Side-chain replacements in a minibinder against a bacterial DUF493 domain-containing protein

Target, a DUF493 domain-containing protein: MQMIFDSENNKPQIIYPCKWSYKIIGTNIQQMITAVEEIVKDLEYDLTPSNISRRGKYFSLNVNVIVPSEIVRNLIFQNLSKHSAINFVI

Starting minibinder: SLNFTDKKLTEKQYDLLAFVAKIMLKKRGDLSEEEIEKIVKRIMKKFQKELEKRPLTGQDFVKFVENN

Structure prediction before any mutation:
């Protein structure tokens, strides 16, 4: 993630394109991978495994995407959040 | 979006949220596993008490974790 400070507002500004990371949680890793592929489509992305819950019910998956804009970044978050294969997005 | 409208979390909901909190706390990088477990237990108790008062969302839970 690339940022610069806006001197007038003293706030970080995100420079696009940038690498953005989502963490997704679900119960079926293959369905989660399929969901990610549908949602990120032709964007540059990678998936790395993360954690398994104490009882083995939940899996987490790191989703790293090169996003071209804030609009696309937010759209990906929304589509991941509403997908039936994904129980939670961080 | 995830919504919690019942006064009590089910076992599945508890396990999910505890896992979410653990992941978020591990990302900080400054906590031991023992500290994480203690904080997760505290967060879950606070969230359950608030849920008994009003409906909550997954984003409300994220804020609970961020404030601890």
């Amino acid at each position: 993630m690339q940022m610069i400070f806006d001197s007038e507002n003293n706030k970080p500004q995100i420079i696009y394109p940038c690498k953005w990371s989502y963490k997704i949680i679900g119960t079926n890793i293959q369905q989660m991978i399929t969901a990610v592929e549908e949602i990120v489509k032709d964007l540059e992305y990678d998936l790395t495994p993360s954690n398994i819950s104490r009882r083995g019910k939940y899996f987490s998956l790191n989703v790293n995407v090169i996003v071209p804009s804030e609009i696309v970044r937010n759209l990906i978050f929304q589509n991941l959040s509403k997908h039936s294969a994904i129980n939670f997005v961080i | 979006s995830l919504n919690f409208t019942d006064k009590k979390l089910t076992e599945k909901q508890y396990d999910l949220l505890a896992f979410v909190a653990k992941i978020m706390l591990k990302k900080r990088g400054d906590l031991s596993e023992e500290e994480i477990e203690k904080i997760v237990k505290r967060i879950m108790k606070k969230f359950q008490k608030e849920l008994e008062k009003r409906p909550l969302t997954g984003q409300d839970f994220v804020k609970f974790v961020e404030n601890n």

Every statement about binding is a prediction from a modelled interface, with structures and outcomes alike computed rather than measured.

1. The first round makes p.Lys22Met in helix 1 of the binder, which ranks better than the start and becomes the reference, the best design so far and the basis for the next replacement. Neither side chain keeps a steady contact with the target, although binder Leu16 now rests against target Ile25. Any benefit is presumably indirect.

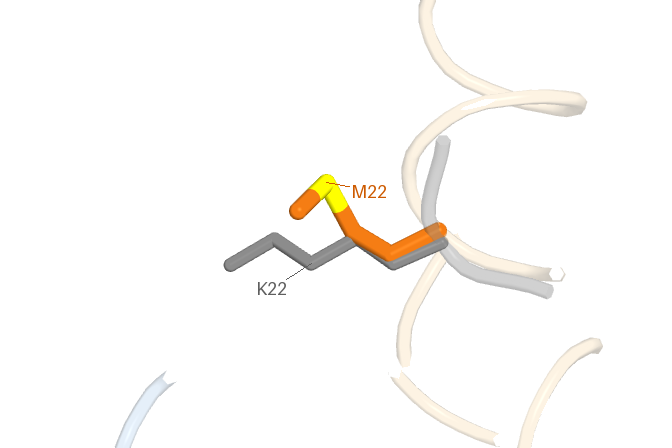
Close-up of p.Lys22Met, with the old side chain gray and the new one orange; target residues, blue in close-ups, are too distant to appear here. These views use one predicted model apiece and draw its polar contacts as dashes; a bond that most other predictions lack is treated as absent in the text.

2. With p.Asp15Trp in helix 1, the design is predicted to bind far worse and is set aside. Binder Asp15 forms a salt bridge with target Arg55 and lies against target Tyr58. The variant cannot be placed reliably on the target, so the cause remains uncertain.

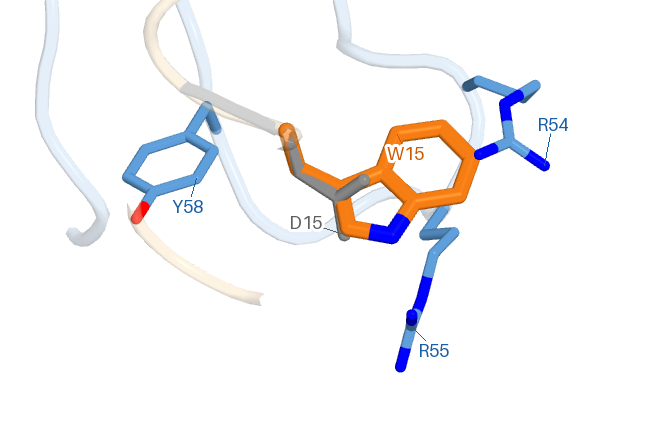
The p.Asp15Trp variant laid onto the reference's pose, with target Arg54, Arg55 and Tyr58.

3. The helix 1 replacement p.Ile23Trp gives a far poorer predicted binder, and the reference stands. Binder Ile23 nestles against target Lys23, Ile25 and Ile90. The variant has no trustworthy modelled complex, but a rigid indole ring may be too large for this space.

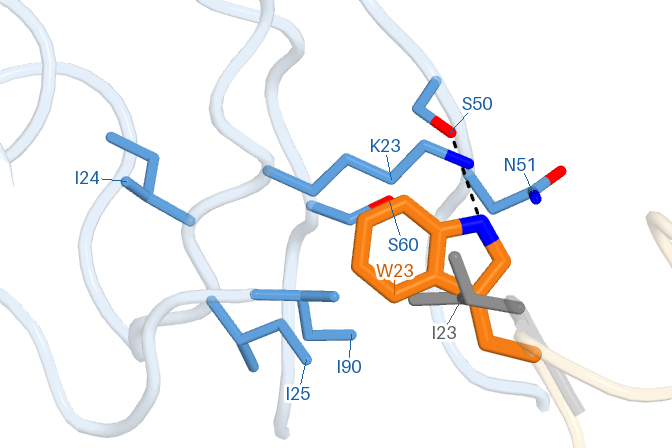
Close-up of p.Ile23Trp, with target residues including Lys23, Ile25 and Ile90.

4. Back at binder position 15, p.Asp15Gln ranks far worse and is dropped. Neutral glutamine cannot reproduce aspartate's salt bridge to target Arg55. With no dependable placement of the variant, however, this does not establish that the position needs a charge.

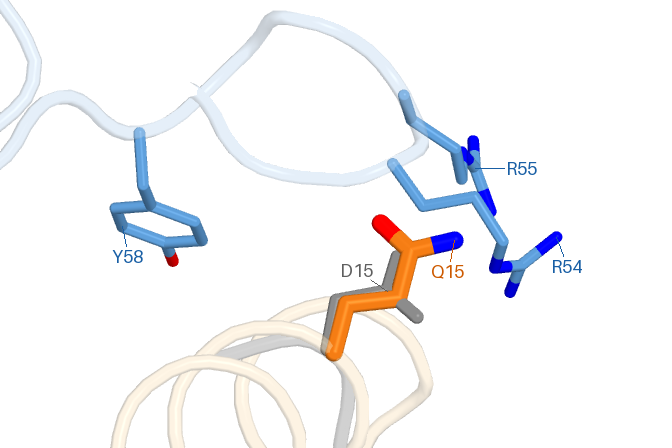
The p.Asp15Gln variant overlaid on the reference's pose, beside target Arg54, Arg55 and Tyr58.

5. Reversing a helix 1 charge with p.Lys12Glu yields a better predicted binder, which becomes the reference. Binder Lys12 makes only a backbone hydrogen bond with target Tyr58, whereas Glu12 lies against target Lys57 and forms a salt bridge with it. An acid plausibly suits this basic target loop. Nearby, binder Asp15 trades its salt bridge with target Arg55 for a hydrogen bond to target Ser53.

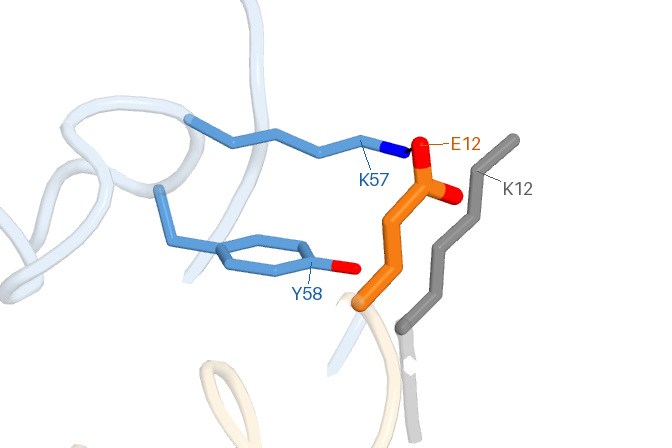
Close-up of p.Lys12Glu with target Lys57 and Tyr58.

6. The replacement p.Lys27Asp, farther along helix 1, is predicted to bind better and is carried forward. Binder Lys27 has no lasting partner on the target, while Asp27 forms a salt bridge with target Lys23. Another appears between binder Glu37, in helix 2, and target Arg54. Both charge pairs may contribute.

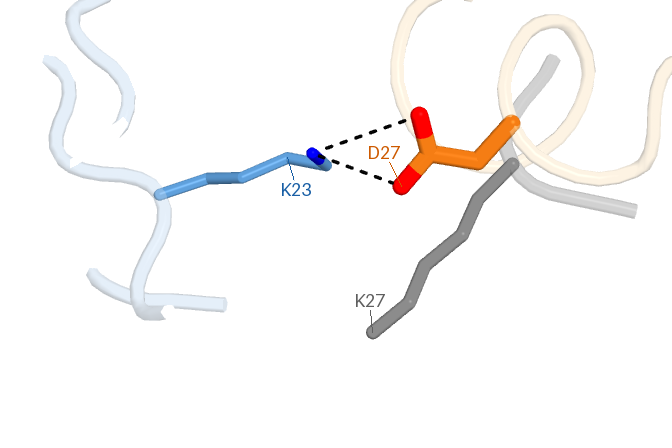
Close-up of p.Lys27Asp with target Lys23.

7. With p.Glu11Lys in helix 1, the design ranks about the same, so the reference keeps Glu11. That glutamate forms a salt bridge with target Arg55, whereas lysine puts a like charge beside it. Binder Asp15 also loses contact with target Ser53, Arg55 and Tyr58. The contacts do not explain why this costs so little.

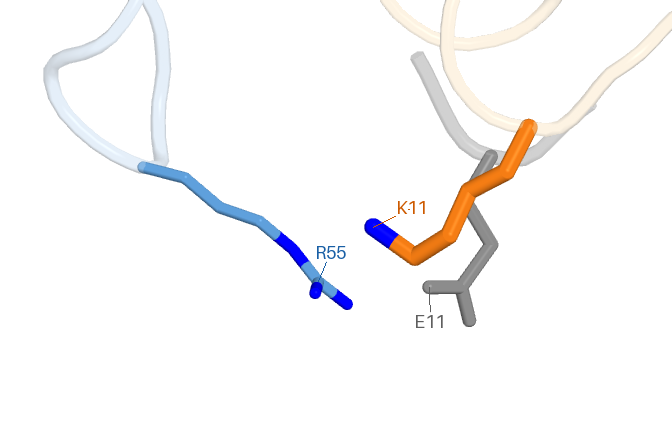
Close-up of p.Glu11Lys with target Arg55.

8. A far poorer predicted binder results from p.Leu16Trp in helix 1, and leucine stays. Binder Leu16 sits among target Ile25, Tyr58 and Asn87, where strands meet a loop. No reliable arrangement emerges for the variant, perhaps because this site cannot accommodate a broad aromatic ring.

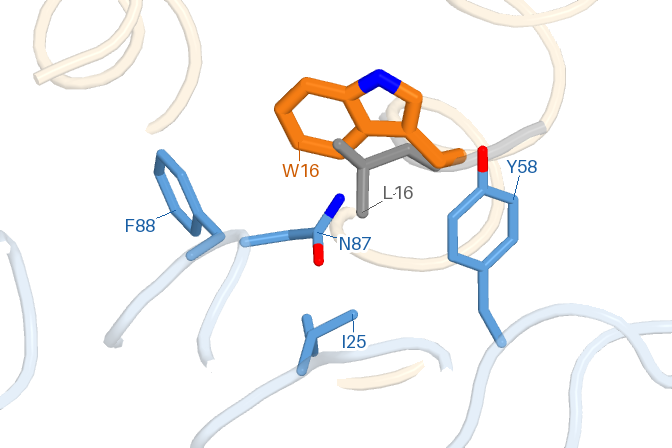
Close-up of p.Leu16Trp with target Ile25, Tyr58, Asn87 and Phe88.

9. At the next binder position, p.Leu17Phe is predicted to bind about as well and is not adopted. Both side chains lean on target Phe88, suggesting that either hydrophobic shape serves. Binder Glu12 changes how it hydrogen-bonds to target Tyr58, and binder Asp15 loses its bond to target Ser53.

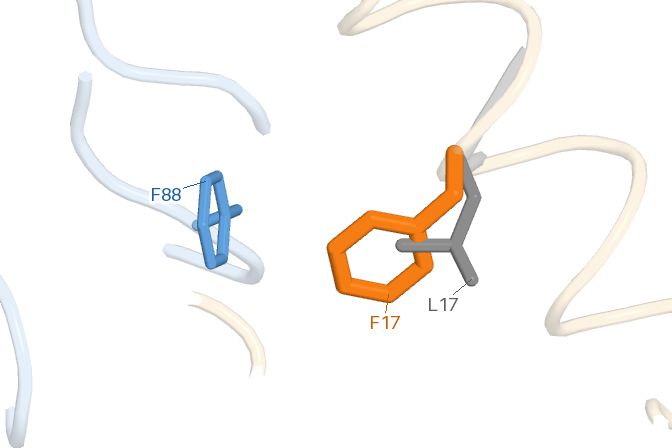
Close-up of p.Leu17Phe with target Phe88.

10. The replacement p.Asp27Arg ranks worse, leaving the reference unchanged. Binder Arg27 still touches target Lys23, but aspartate's salt bridge is gone. Since aspartate outranks both lysine and arginine here, charge complementarity is the likely reason.

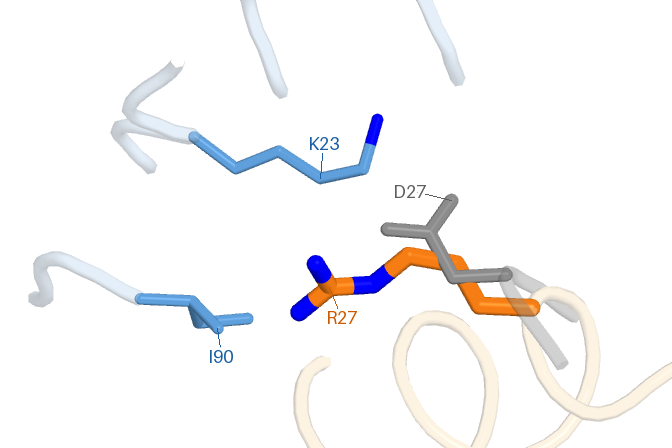
Close-up of p.Asp27Arg with target Lys23 and Ile90.

11. With p.Leu16Tyr, the design is predicted to bind far worse and is discarded. Tyrosine keeps leucine's contacts with target Tyr58 and Asn87 and hydrogen-bonds to the latter's backbone, but loses target Ile25. Among other shifts, binder Leu17 leaves target Phe88, while binder Asp15 gains hydrogen bonds to the target loop's backbone. The added polar bonds apparently cannot offset disturbed hydrophobic packing.

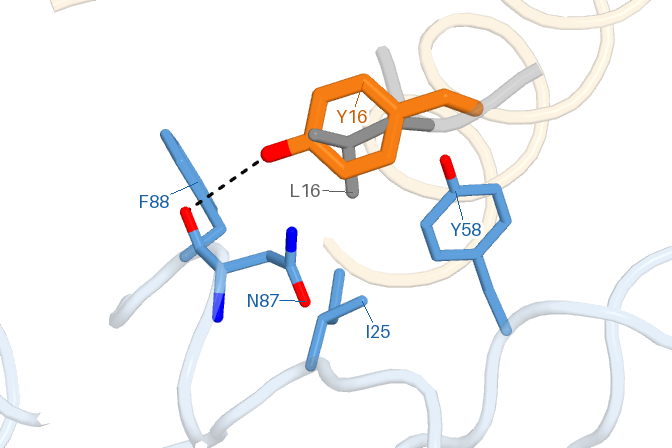
Close-up of p.Leu16Tyr with target Ile25, Tyr58, Asn87 and Phe88.

12. In the middle of helix 1, p.Phe19Lys makes a poorer predicted binder and is not kept. Binder Phe19 spreads across target Ile25, Asn51, Ile52, Ser53, Tyr58, Phe59 and Ser60, while lysine reaches only target Arg55 and Tyr58. Binder Glu11, Glu12 and Asp15 lose polar contacts too. A positive charge may be unwelcome beside this basic loop.

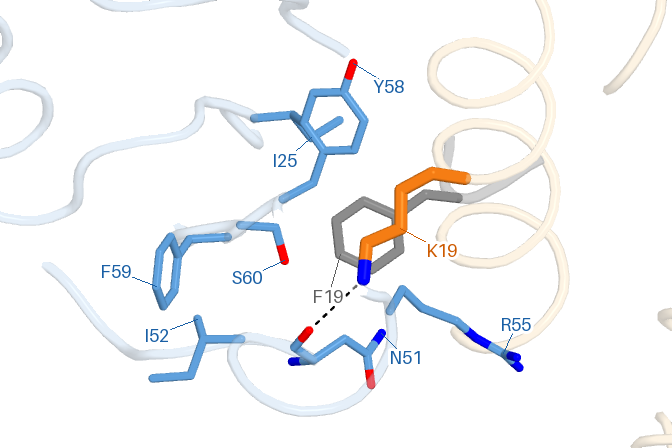
Close-up of p.Phe19Lys, with target residues including Ile25, Arg55 and Tyr58.

13. The helix 1 replacement p.Val20Leu ranks far worse, so valine remains. Both residues touch target Ile25, Phe88 and Ile90, but binder Leu16, Leu17 and Glu37 part from target Asn87, Phe88 and Arg54, respectively. One extra carbon and a shifted branch point may be enough to unseat the helix.

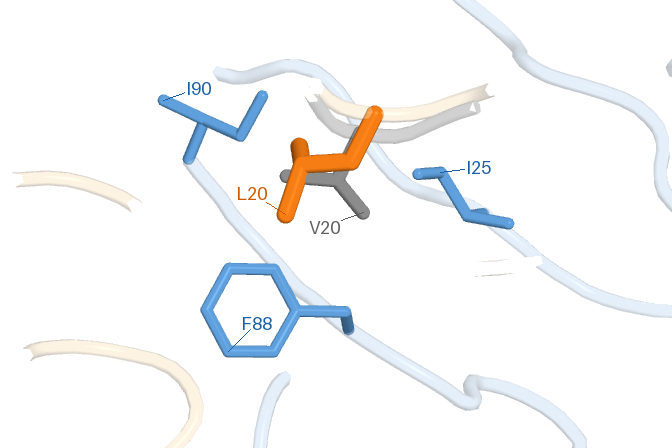
Close-up of p.Val20Leu with target Ile25, Phe88 and Ile90.

14. A comparable predicted binder comes from p.Asp15Tyr, and the reference holds. Like aspartate, tyrosine hydrogen-bonds to target Ser53 and touches target Arg55 and Tyr58. It adds packing against that serine and a bond to the arginine's backbone, while binder Ile23 loses target Ile90. Neither bulk nor lost charge alone therefore seems to explain the tryptophan and glutamine results, though those arise from an earlier reference.

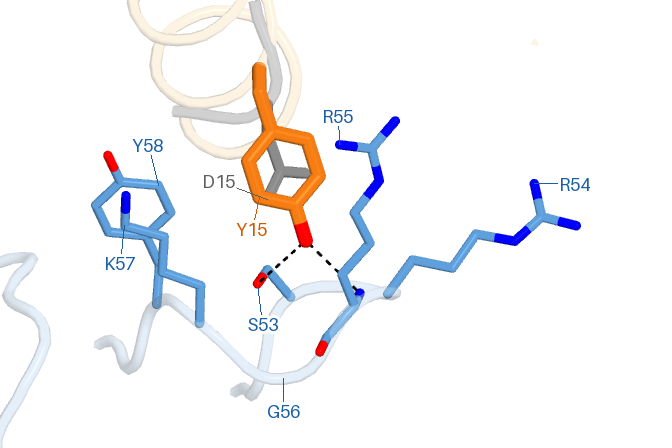
Close-up of p.Asp15Tyr, with target residues including Ser53, Arg55 and Tyr58.

15. With p.Val20Trp, the design is a far poorer predicted binder and is rejected. Binder Val20 fits against target Ile25, Phe88 and Ile90, whereas the variant finds no convincing position on the target. Crowding at this hydrophobic patch is a reasonable inference.

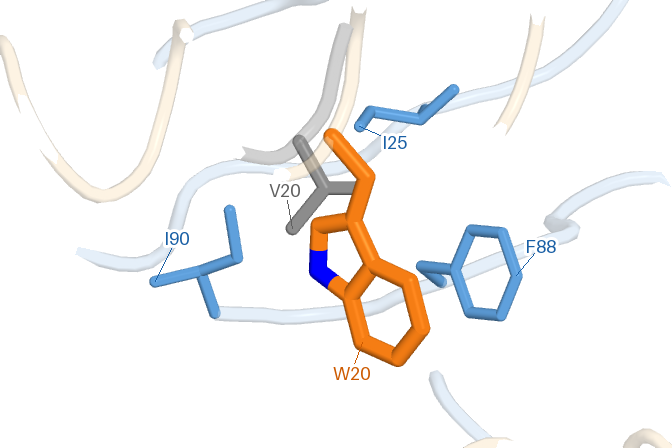
Close-up of p.Val20Trp with target Ile25, Phe88 and Ile90.

16. At the same position, p.Val20Met is predicted to bind far worse and is also dropped. Methionine retains target Ile25 and Phe88 but misses Ile90. Binder Ile23 gains target Ser60, yet binder Leu16 and Leu17 again separate from target Asn87 and Phe88. Even a flexible side chain seems too long here.

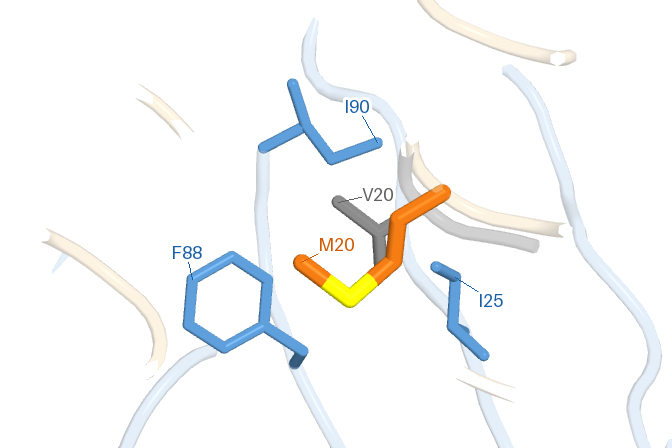
Close-up of p.Val20Met with target Ile25, Phe88 and Ile90.

17. The replacement p.Phe19Thr ranks about level with the reference, which is retained. Of phenylalanine's broad footprint, threonine keeps only target Tyr58, and binder Glu11, Glu12 and Asp15 lose the same polar contacts as in round 12. The contacts leave this tolerance unexplained, but it suggests that lysine's penalty owes more to its own chemistry than to the missing ring.

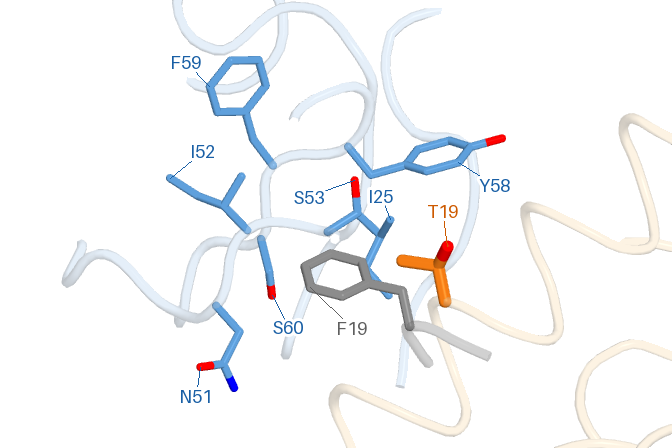
Close-up of p.Phe19Thr, with target residues including Ile25, Ser53 and Tyr58.

18. With p.Glu12Val, the design is predicted to bind worse, so glutamate stays. Binder Glu12 has a salt bridge to target Lys57 and a backbone hydrogen bond with target Tyr58, while valine only grazes that tyrosine. Binder Asp15 regains its bridge to target Arg55 but leaves target Ser53 and Tyr58. As in round 5, the acid at position 12 appears useful.

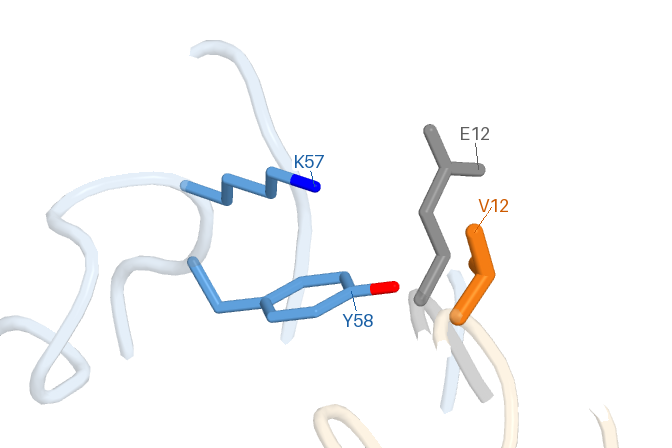
Close-up of p.Glu12Val with target Lys57 and Tyr58.

19. In helix 3 of the binder, p.Gly58Met ranks worse and is not taken up. Glycine hardly reaches target Phe88, whereas methionine presses against it. Binder Glu11 and Asp15 gain loop contacts, but binder Glu12 loses its backbone bond with target Tyr58, and binder Leu16 and Leu17 lose target Asn87 and Phe88. The added bulk may displace helix 1.

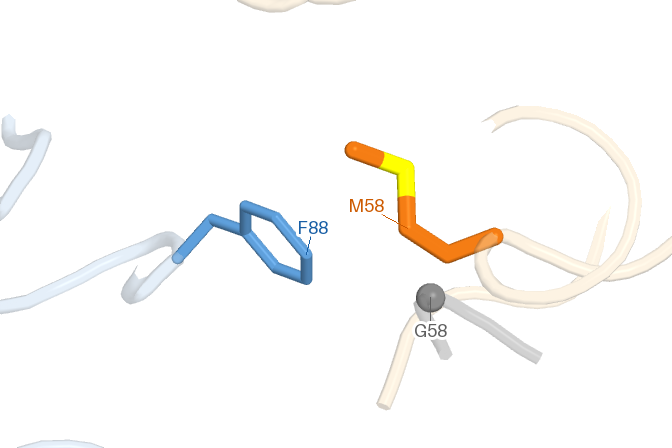
Close-up of p.Gly58Met with target Phe88.

The best design overall is the reference from round 6. It carries p.Lys12Glu, p.Lys22Met and p.Lys27Asp, ranks far better than the start, and has a confidently predicted interface.

Its sequence: SLNFTDKKLTEEQYDLLAFVAMIMLKDRGDLSEEEIEKIVKRIMKKFQKELEKRPLTGQDFVKFVENN

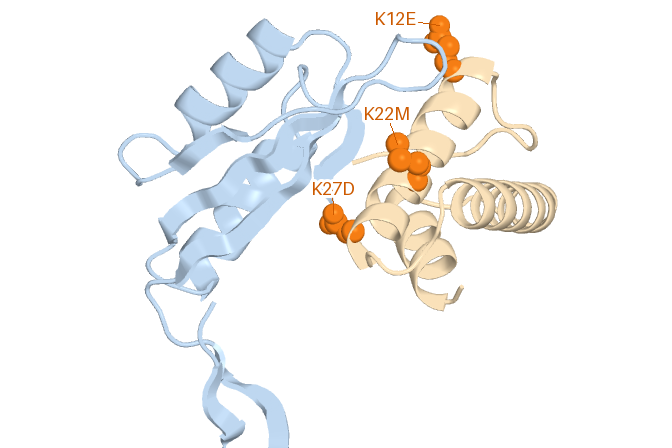
The whole final complex, with the target pale blue, the binder pale orange and side chains that differ from the start as orange spheres.

Against this target, the predictions favor a helix with a closely fitted aliphatic face. Binder Leu16, Val20 and Ile23 cover the patch around target Ile25, Phe88 and Ile90, supported by binder Leu2, Leu17, Met24 and Val62. Every larger residue tried at binder positions 16, 20 and 23 ranks far worse, while position 17 accepts leucine or phenylalanine.

Around that face, the predictions favor acids at binder positions 12 and 27, opposite target Lys57 and Lys23, and methionine over lysine at binder position 22. Binder position 15 accepts aspartate or tyrosine, position 19 phenylalanine or threonine, and position 11 either charge. The binder choices to avoid, by these predictions, are basic residues at 12, 19 and 27, tryptophan or glutamine at 15, and added bulk at 16, 20, 23 or 58.